Side-chain choices in a minibinder for tick gacJJ

The target was the rho GTPase-activating protein gacJJ from ticks (Ixodoidea), in a sequence that may represent a single domain. Its binding site spanned an N-terminal helix, several strands and the loops around them, mixing hydrophobic patches with polar and positively charged groups.

Target sequence: MDTVVSNMHSPCGSLPDPDCQGYLCKLSQQWKSWKKRFLVLKDACLYFYKDRNAPVAVGAFLLHGYRVQSCSMTGKKNTFEAIPPEPLMRHLRFLADTEYEKKRWLASMEYSIDRWIKV

Starting minibinder, 67 residues: MRRLREIFRRFLPPSSLPRFEAFLRAYQRYRREGLSPEDAVRLAFRIFFDPFDNAAFLRALLEEVAQ

In silico complex, binder last:
């Protein structure tokens, strides 16, 4: 937990050796629209920034116990989702610019989550 | 905690109460682990709510725990 808190207070460029990073669109359920966010994945934790130049993350999201998979959304290509281990936790849906980007994010998230699930 | 529940009632319908109570339990756990009130809210909130979709609700929670 101390590492996660420390990373939240750091610029995205200062996090060493991220598992993946880049812009993704995340589904906003309130607005029923896709909102662009800069994400850094490190050690099964997603750090959300307003943009790549933000001095601190707006928060951290632990993917422990999550499953990631391709999903279908009407009128959209290259969507995928993070399914929570419990129904009250957030269900995240993402949209990538390209199929290559989608596959990179899926593989990175699966690898990162699997590494942390193992006791 | 009573004031946090009052804030919940201003922003979300009663059907969201189980999700908000799960947030409160996570918040309390982080506080026992030594996180500041602000960090505990930010980490616990994101588990259950999108902070960009719920910006006003999140802000009200943060203001309350800072007092």
């Amino acid at each position: 937990m101390d590492t996660v808190v420390s990373n939240m207070h750091s610029p995205c460029g200062s996090l060493p050796d991220p598992d993946c990073q880049g812009y993704l669109c995340k589904l906003s359920q309130q607005w029923k629209s896709w909102k662009k966010r800069f994400l850094v994945l490190k050690d099964a934790c997603l750090y959300f920034y307003k943009d790549r130049n933000a001095p601190v993350a707006v928060g951290a999201f632990l993917l422990h116990g999550y499953r990631v998979q391709s999903c279908s959304m009407t009128g959209k290509k290259n969507t995928f989702e993070a399914i929570p281990p419990e129904p009250l936790m957030r269900h995240l849906r993402f949209l990538a610019d390209t199929e290559y980007e989608k596959k990179r994010w899926l593989a990175s998230m699966e690898y990162s989550i699997d590494r942390w699930i193992k006791v | 905690m009573r004031r946090l529940r009052e804030i919940f009632r201003r922003f979300l319908p009663p059907s969201s109460l189980p999700r908000f109570e799960a947030f409160l339990r996570a918040y309390q756990r982080y506080r026992r682990e030594g996180l500041s009130p602000e960090d505990a809210v930010r980490l616990a909130f994101r588990i259950f709510f999108d902070p960009f979709d719920n910006a006003a609700f999140l802000r009200a929670l943060l203001e309350e725990v800072a007092q």

All structures and binding effects described here came from computational predictions, not measurements. Each variant was ranked against the best design so far, called the template.

In the starting model, the binder's second helix lay against target M1 and L88. Its third helix ran from the target's N-terminal helix across the strand around A60 to M89 and R90. The binder loop that followed reached target K26, R37 and the stretch from S28 to Q30.

The first variant combined R42E, F48Y and D53E. Binder R42 had grazed target V58, F48 had rested on target L88 and M89, and D53 had hydrogen-bonded to target S28 and the backbone of Q29. Against the starting design, this variant won by a wide margin on predicted affinity and became the template. E42 made no steady contact, while Y48 kept the same partners. E53 retained both hydrogen bonds and added one to the backbone of target Q30. Nearby, binder R46 traded some packing for a hydrogen bond to the target's V58 backbone. Glutamate's extra reach may have suited the target loop, but no single mutation could be given the credit.

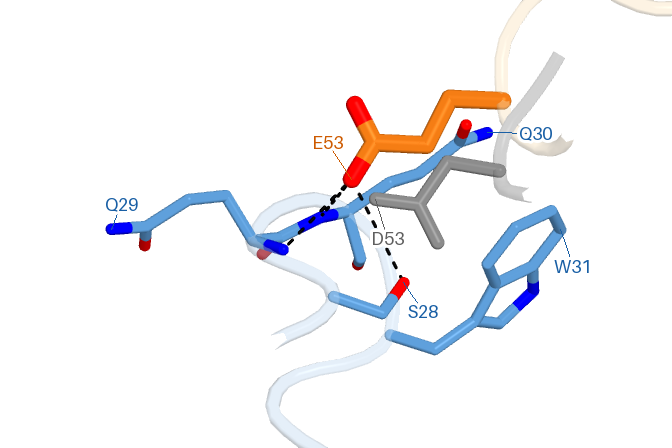
D53E beside target S28, Q29, Q30 and W31, with the old side chain in gray, the new one in orange and target residues in blue. Only one of the repeated predictions is pictured each time, with dashes for its possible hydrogen bonds; the text counts only contacts that most of the models share.

P18F replaced a proline in the second helix that only brushed target L88. The prediction flagged a large loss of affinity, and no reliable bound arrangement emerged. There may have been too little room for a phenyl ring, or proline may have helped shape the helix.

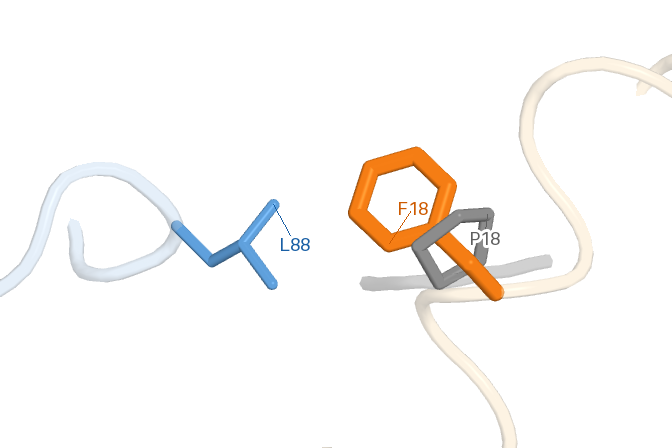
P18F near target L88, with the variant laid onto the template's pose.

A22I, Y30K and L35Y came together. Binder A22 had lightly touched target L88, Y30 had leaned on M1, and L35 had covered M1 and V5. In this variant, the modelled interaction was greatly weakened, and the binder could not be placed with confidence. Extra bulk at positions 22 and 35 or a charge beside the target's methionine could each have contributed.

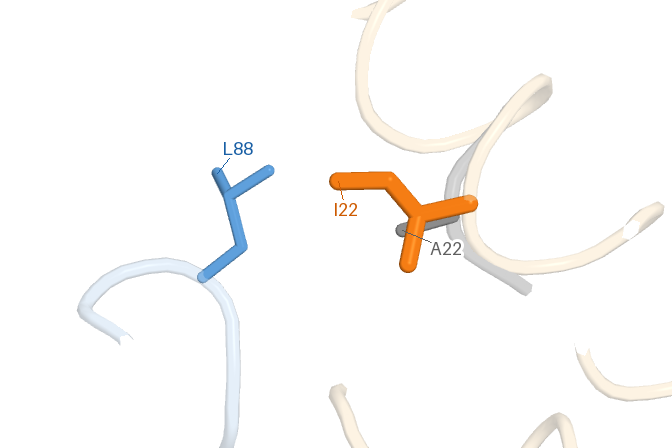
A22I near target L88, with the variant laid onto the template's pose.

E53M changed the loop glutamate that hydrogen-bonded to target S28 and the backbones of Q29 and Q30. This variant was predicted to bind far less tightly than the template, and its position on the target was uncertain. Methionine has a similar reach but is a poor hydrogen-bond acceptor, which suggested that length alone was not enough.

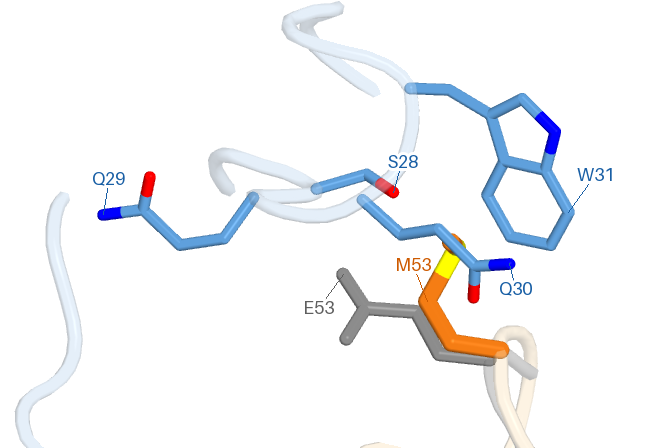
E53M overlaid on the template's pose, with target S28, Q29, Q30 and W31.

E53W put tryptophan in place of the same glutamate, facing target S28 through Q30. The expected effect on affinity was strongly detrimental, again without a trustworthy model of the complex. An indole ring is bulky and cannot accept hydrogen bonds as a carboxylate does, so it probably made a poor partner for this polar loop.

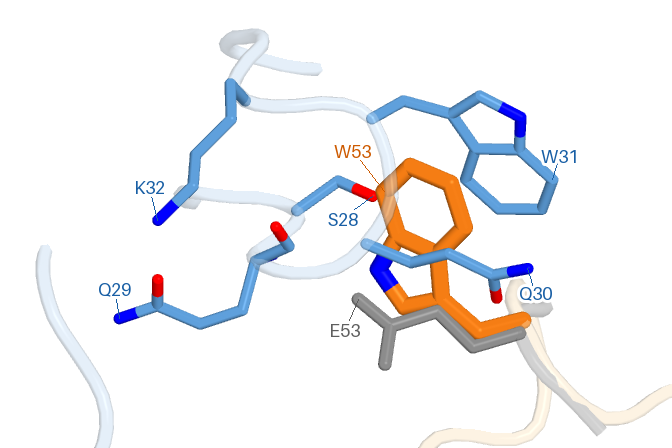
E53W overlaid on the template's pose, with target S28 through K32.

E33A shortened a glutamate in the second helix that made only glancing contact with target M1. Against the template, it lost heavily on predicted affinity. A33 had no steady partner, and binder L43 picked up a contact with target M8. These small changes did not explain the result.

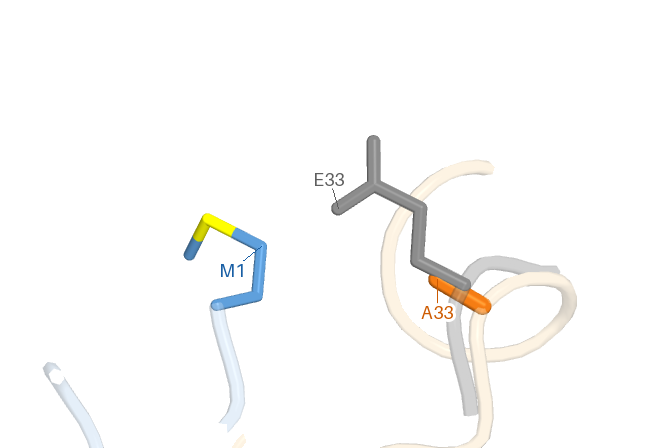
E33A near target M1.

R19I replaced an arginine that both lay against target L88 and hydrogen-bonded to its backbone. The calculation pointed to a large affinity loss and gave no dependable pose. Isoleucine could in principle sit against a leucine, but its side chain cannot donate a hydrogen bond, so the binder may have lost an anchor.

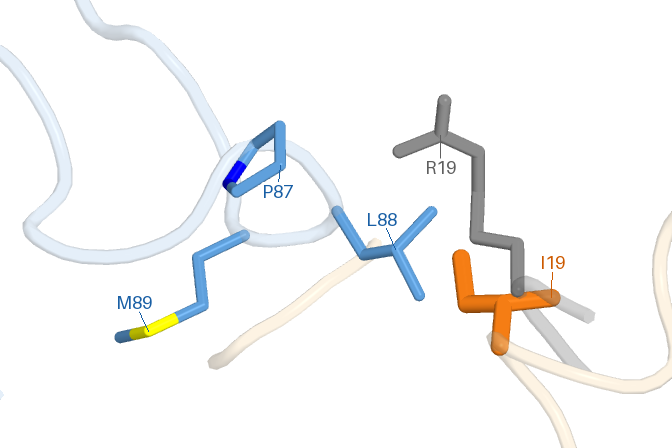
R19I beside target P87, L88 and M89.

The next variant carried D39W, D50Y and P51Y. Binder D39 had touched target V5 and hydrogen-bonded to H9, D50 had formed salt bridges with K26 and R90, and P51 had skimmed R90. The predicted interaction was much weaker, with no convincing bound structure. Exchanging small residues for aromatic rings probably cost polar contacts and added crowding, though the three effects could not be separated.

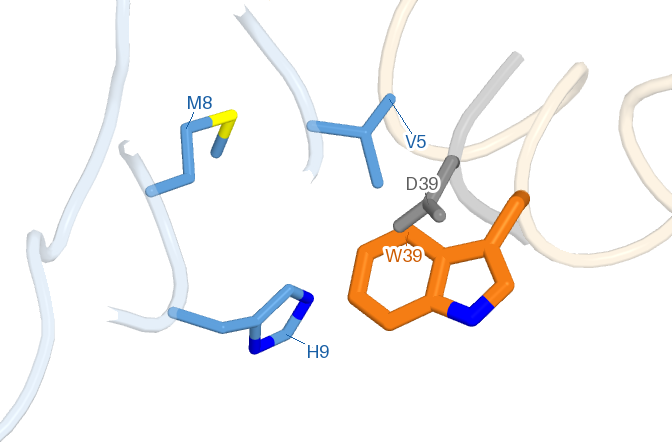
D39W beside target V5, M8 and H9.

I47Y, Y48M and D50Y altered the end of the third helix and the following loop. Binder I47 had pressed against target M89 and shared a backbone hydrogen bond with R90, Y48 had covered L88 and M89, and D50 had paired with K26 and R90. This variant was expected to bind far less tightly than the template, and its placement was unresolved. Removing the charge at position 50 was one plausible cause, and disturbing the fit around target M89 was another.

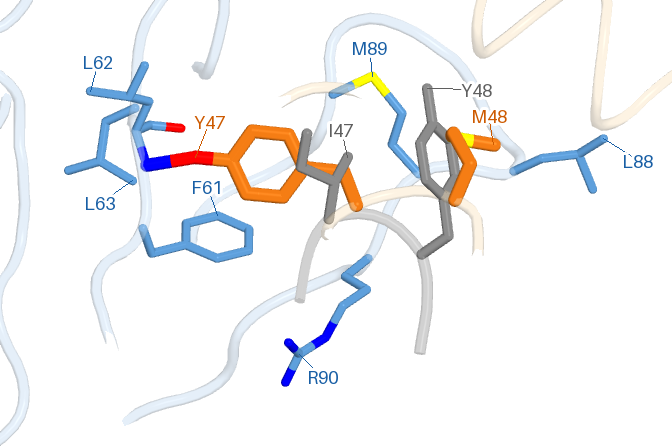
I47Y and Y48M with target F61 through L63 and L88 through R90.

R46I changed an arginine in the third helix that lay along target G59 and F61 and hydrogen-bonded to the backbone of V58. Its positive charge also sat close to that of target R90. The predicted effect on affinity was beneficial, and this variant became the template. I46 nestled against target M8, A60 and L62, while its backbone kept a hydrogen bond to R90. Hydrophobic packing and relief from charge repulsion probably outweighed the lost bond to V58.

Other contacts shifted too. Binder E42 settled against target V5 and took over the hydrogen bond to H9 from binder D39. Binder P18 made firmer contact with target L88, while binder L35 let go of M1 and V5.

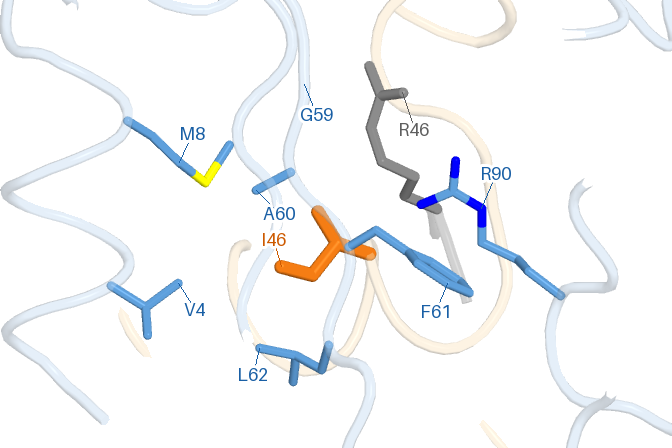
R46I among target V4, M8, G59 through L62, and R90.

I47E changed the neighbouring isoleucine, which rested on target M89 and bonded to R90 through the backbone. Against the new template, it lost on computed affinity. The backbone bond survived, but the packing on M89 disappeared, as did the contact between binder I46 and target L62. Glutamate formed no salt bridge with R90, suggesting that this side chain faced a hydrophobic patch despite the positive residue nearby.

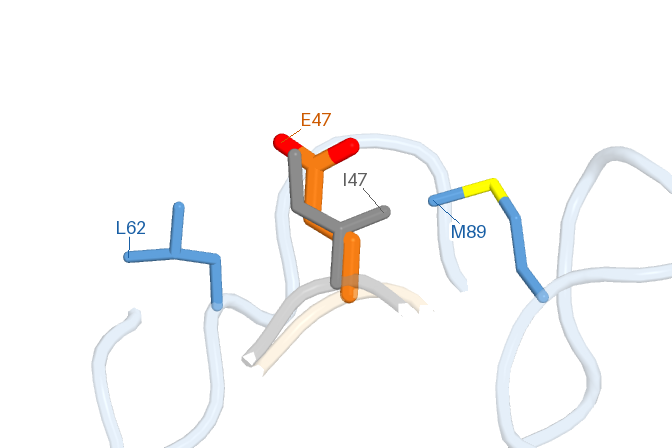
I47E beside target L62 and M89.

D50I replaced the aspartate that bridged target K26 and R90. The prediction flagged a steep fall in affinity. I50 still touched R90, but both salt bridges were gone, and binder E53 lost its hydrogen bonds to the backbones of target Q29 and Q30. The aspartate appeared to do two jobs, pairing with positive charges and holding the binder loop in position.

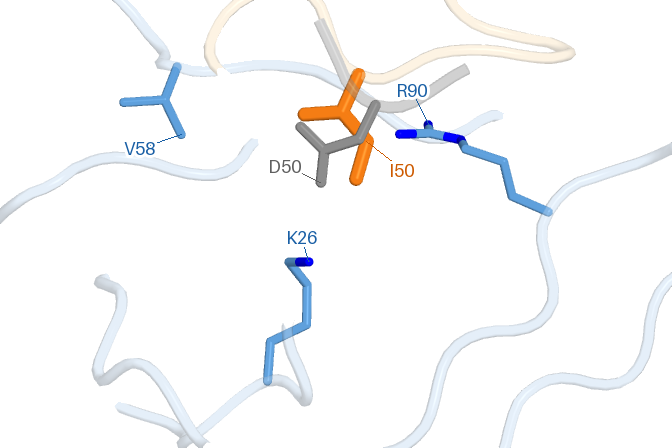
D50I with target K26, V58 and R90.

D39A trimmed an aspartate that, in this template, touched target V5 but no longer bonded to H9. The modelled strength of the interaction was roughly preserved, and the mutation was not carried forward. A39 only grazed target D2 and V5. With binder E42 now engaging H9, the aspartate probably had little left to contribute.

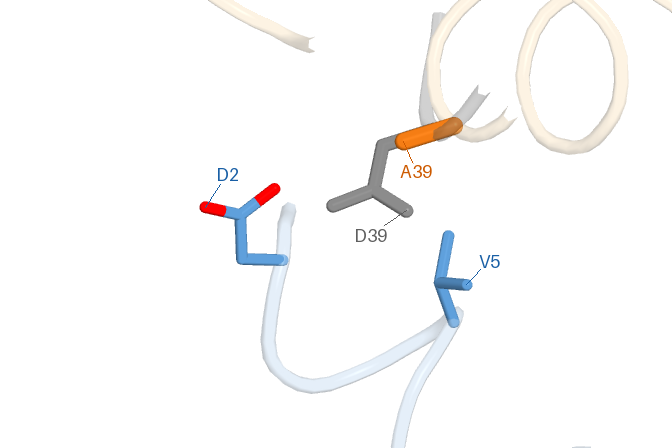
D39A near target D2 and V5.

A22G, Y48F and E53T were made together. Binder A22 had brushed target L88, Y48 had lain on L88 and M89, and E53 had hydrogen-bonded to S28, Q29 and Q30. This variant was predicted to bind much less tightly than the template. G22 had no steady contact, F48 kept the tyrosine's partners, and T53 touched Q30 but made none of the glutamate's hydrogen bonds. Binder D50 also lost its salt bridge to target R90, and P51 its contact with G59. Threonine may have been too short to hold the target loop, although glycine could also have destabilized the binder's second helix.

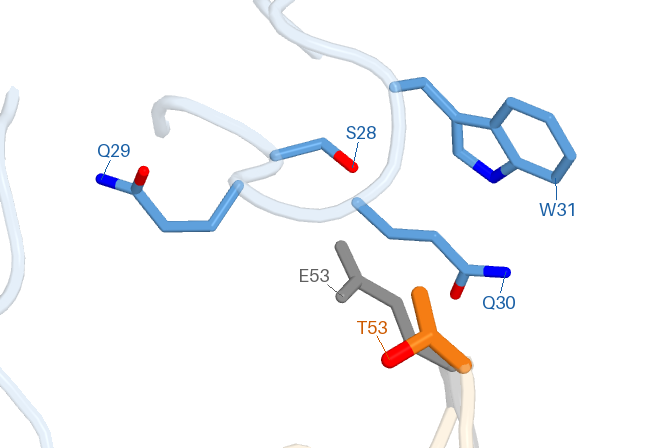
E53T beside target S28, Q29, Q30 and W31.

F52E replaced a loop phenylalanine that leaned on target K50 and V58. The expected effect on affinity was favorable, and the variant became the template. E52 kept the contact with V58 and formed a salt bridge with target R37. Glutamate probably suited this spot because its methylene groups could still pack while its tip complemented a positively charged surface.

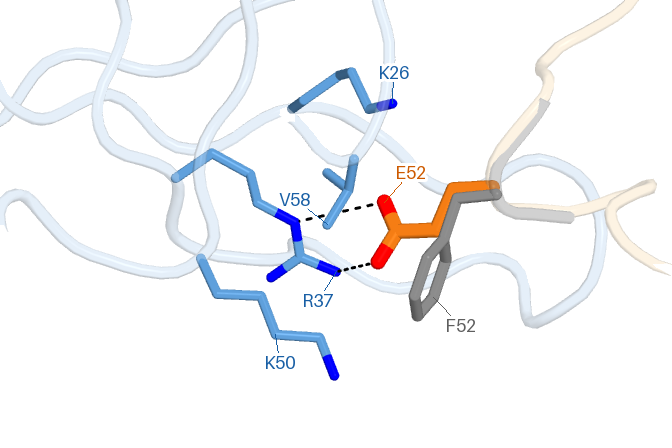
F52E among target K26, R37, K50 and V58.

Y30A removed a ring in the second helix that by now only skimmed target M1 and L62. It tied with the template on predicted affinity, so tyrosine stayed. A30 made no steady contact, consistent with a position at the fringe of the interface.

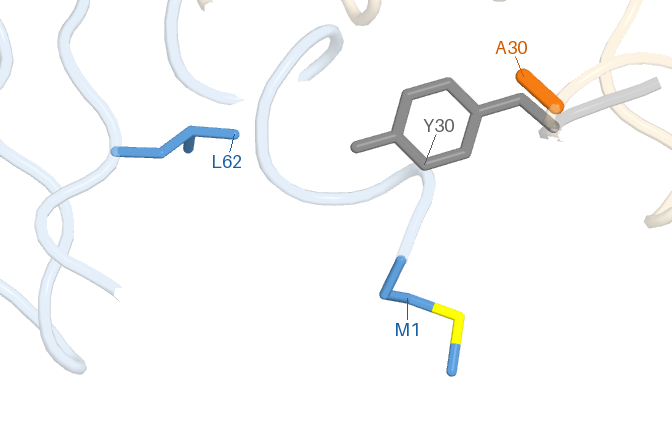
Y30A near target M1 and L62.

The best design overall carried R42E, R46I, F48Y, F52E and D53E. It ranked far above the start in predicted binding, and its interface was modelled with confidence.

Final sequence: MRRLREIFRRFLPPSSLPRFEAFLRAYQRYRREGLSPEDAVELAFIIYFDPEENAAFLRALLEEVAQ

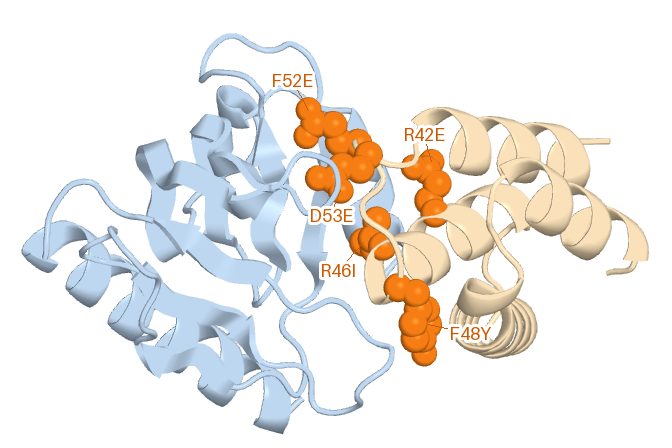
The whole final complex, with the target in pale blue, the binder in pale orange and side chains that differ from the start as orange spheres.

The predictions favored a binder with a hydrophobic centre on its third helix and an acidic loop just beyond it. In the centre, that meant isoleucine at 46 against target M8, A60 and L62, and isoleucine at 47 against L62 and M89. Either tyrosine or phenylalanine at 48 covered target L88 and M89, though the two were never compared in isolation. In the loop, the preferred side chains were carboxylates: D50 for target K26 and R90, E52 for R37, and E53 for S28 and the backbones of Q29 and Q30.

At the edges, the predictions favored keeping binder P18 and R19 beside target L88, and keeping E33 for reasons the contacts did not reveal. Binder E42 supplied the hydrogen bond to target H9, while positions 30 and 39 each tolerated alanine in the later templates. The models argued against a positive charge at 46 next to target R90, an acid at 47, a bulky ring at 18, and hydrophobic replacements for the polar anchors at 19, 50 and 53.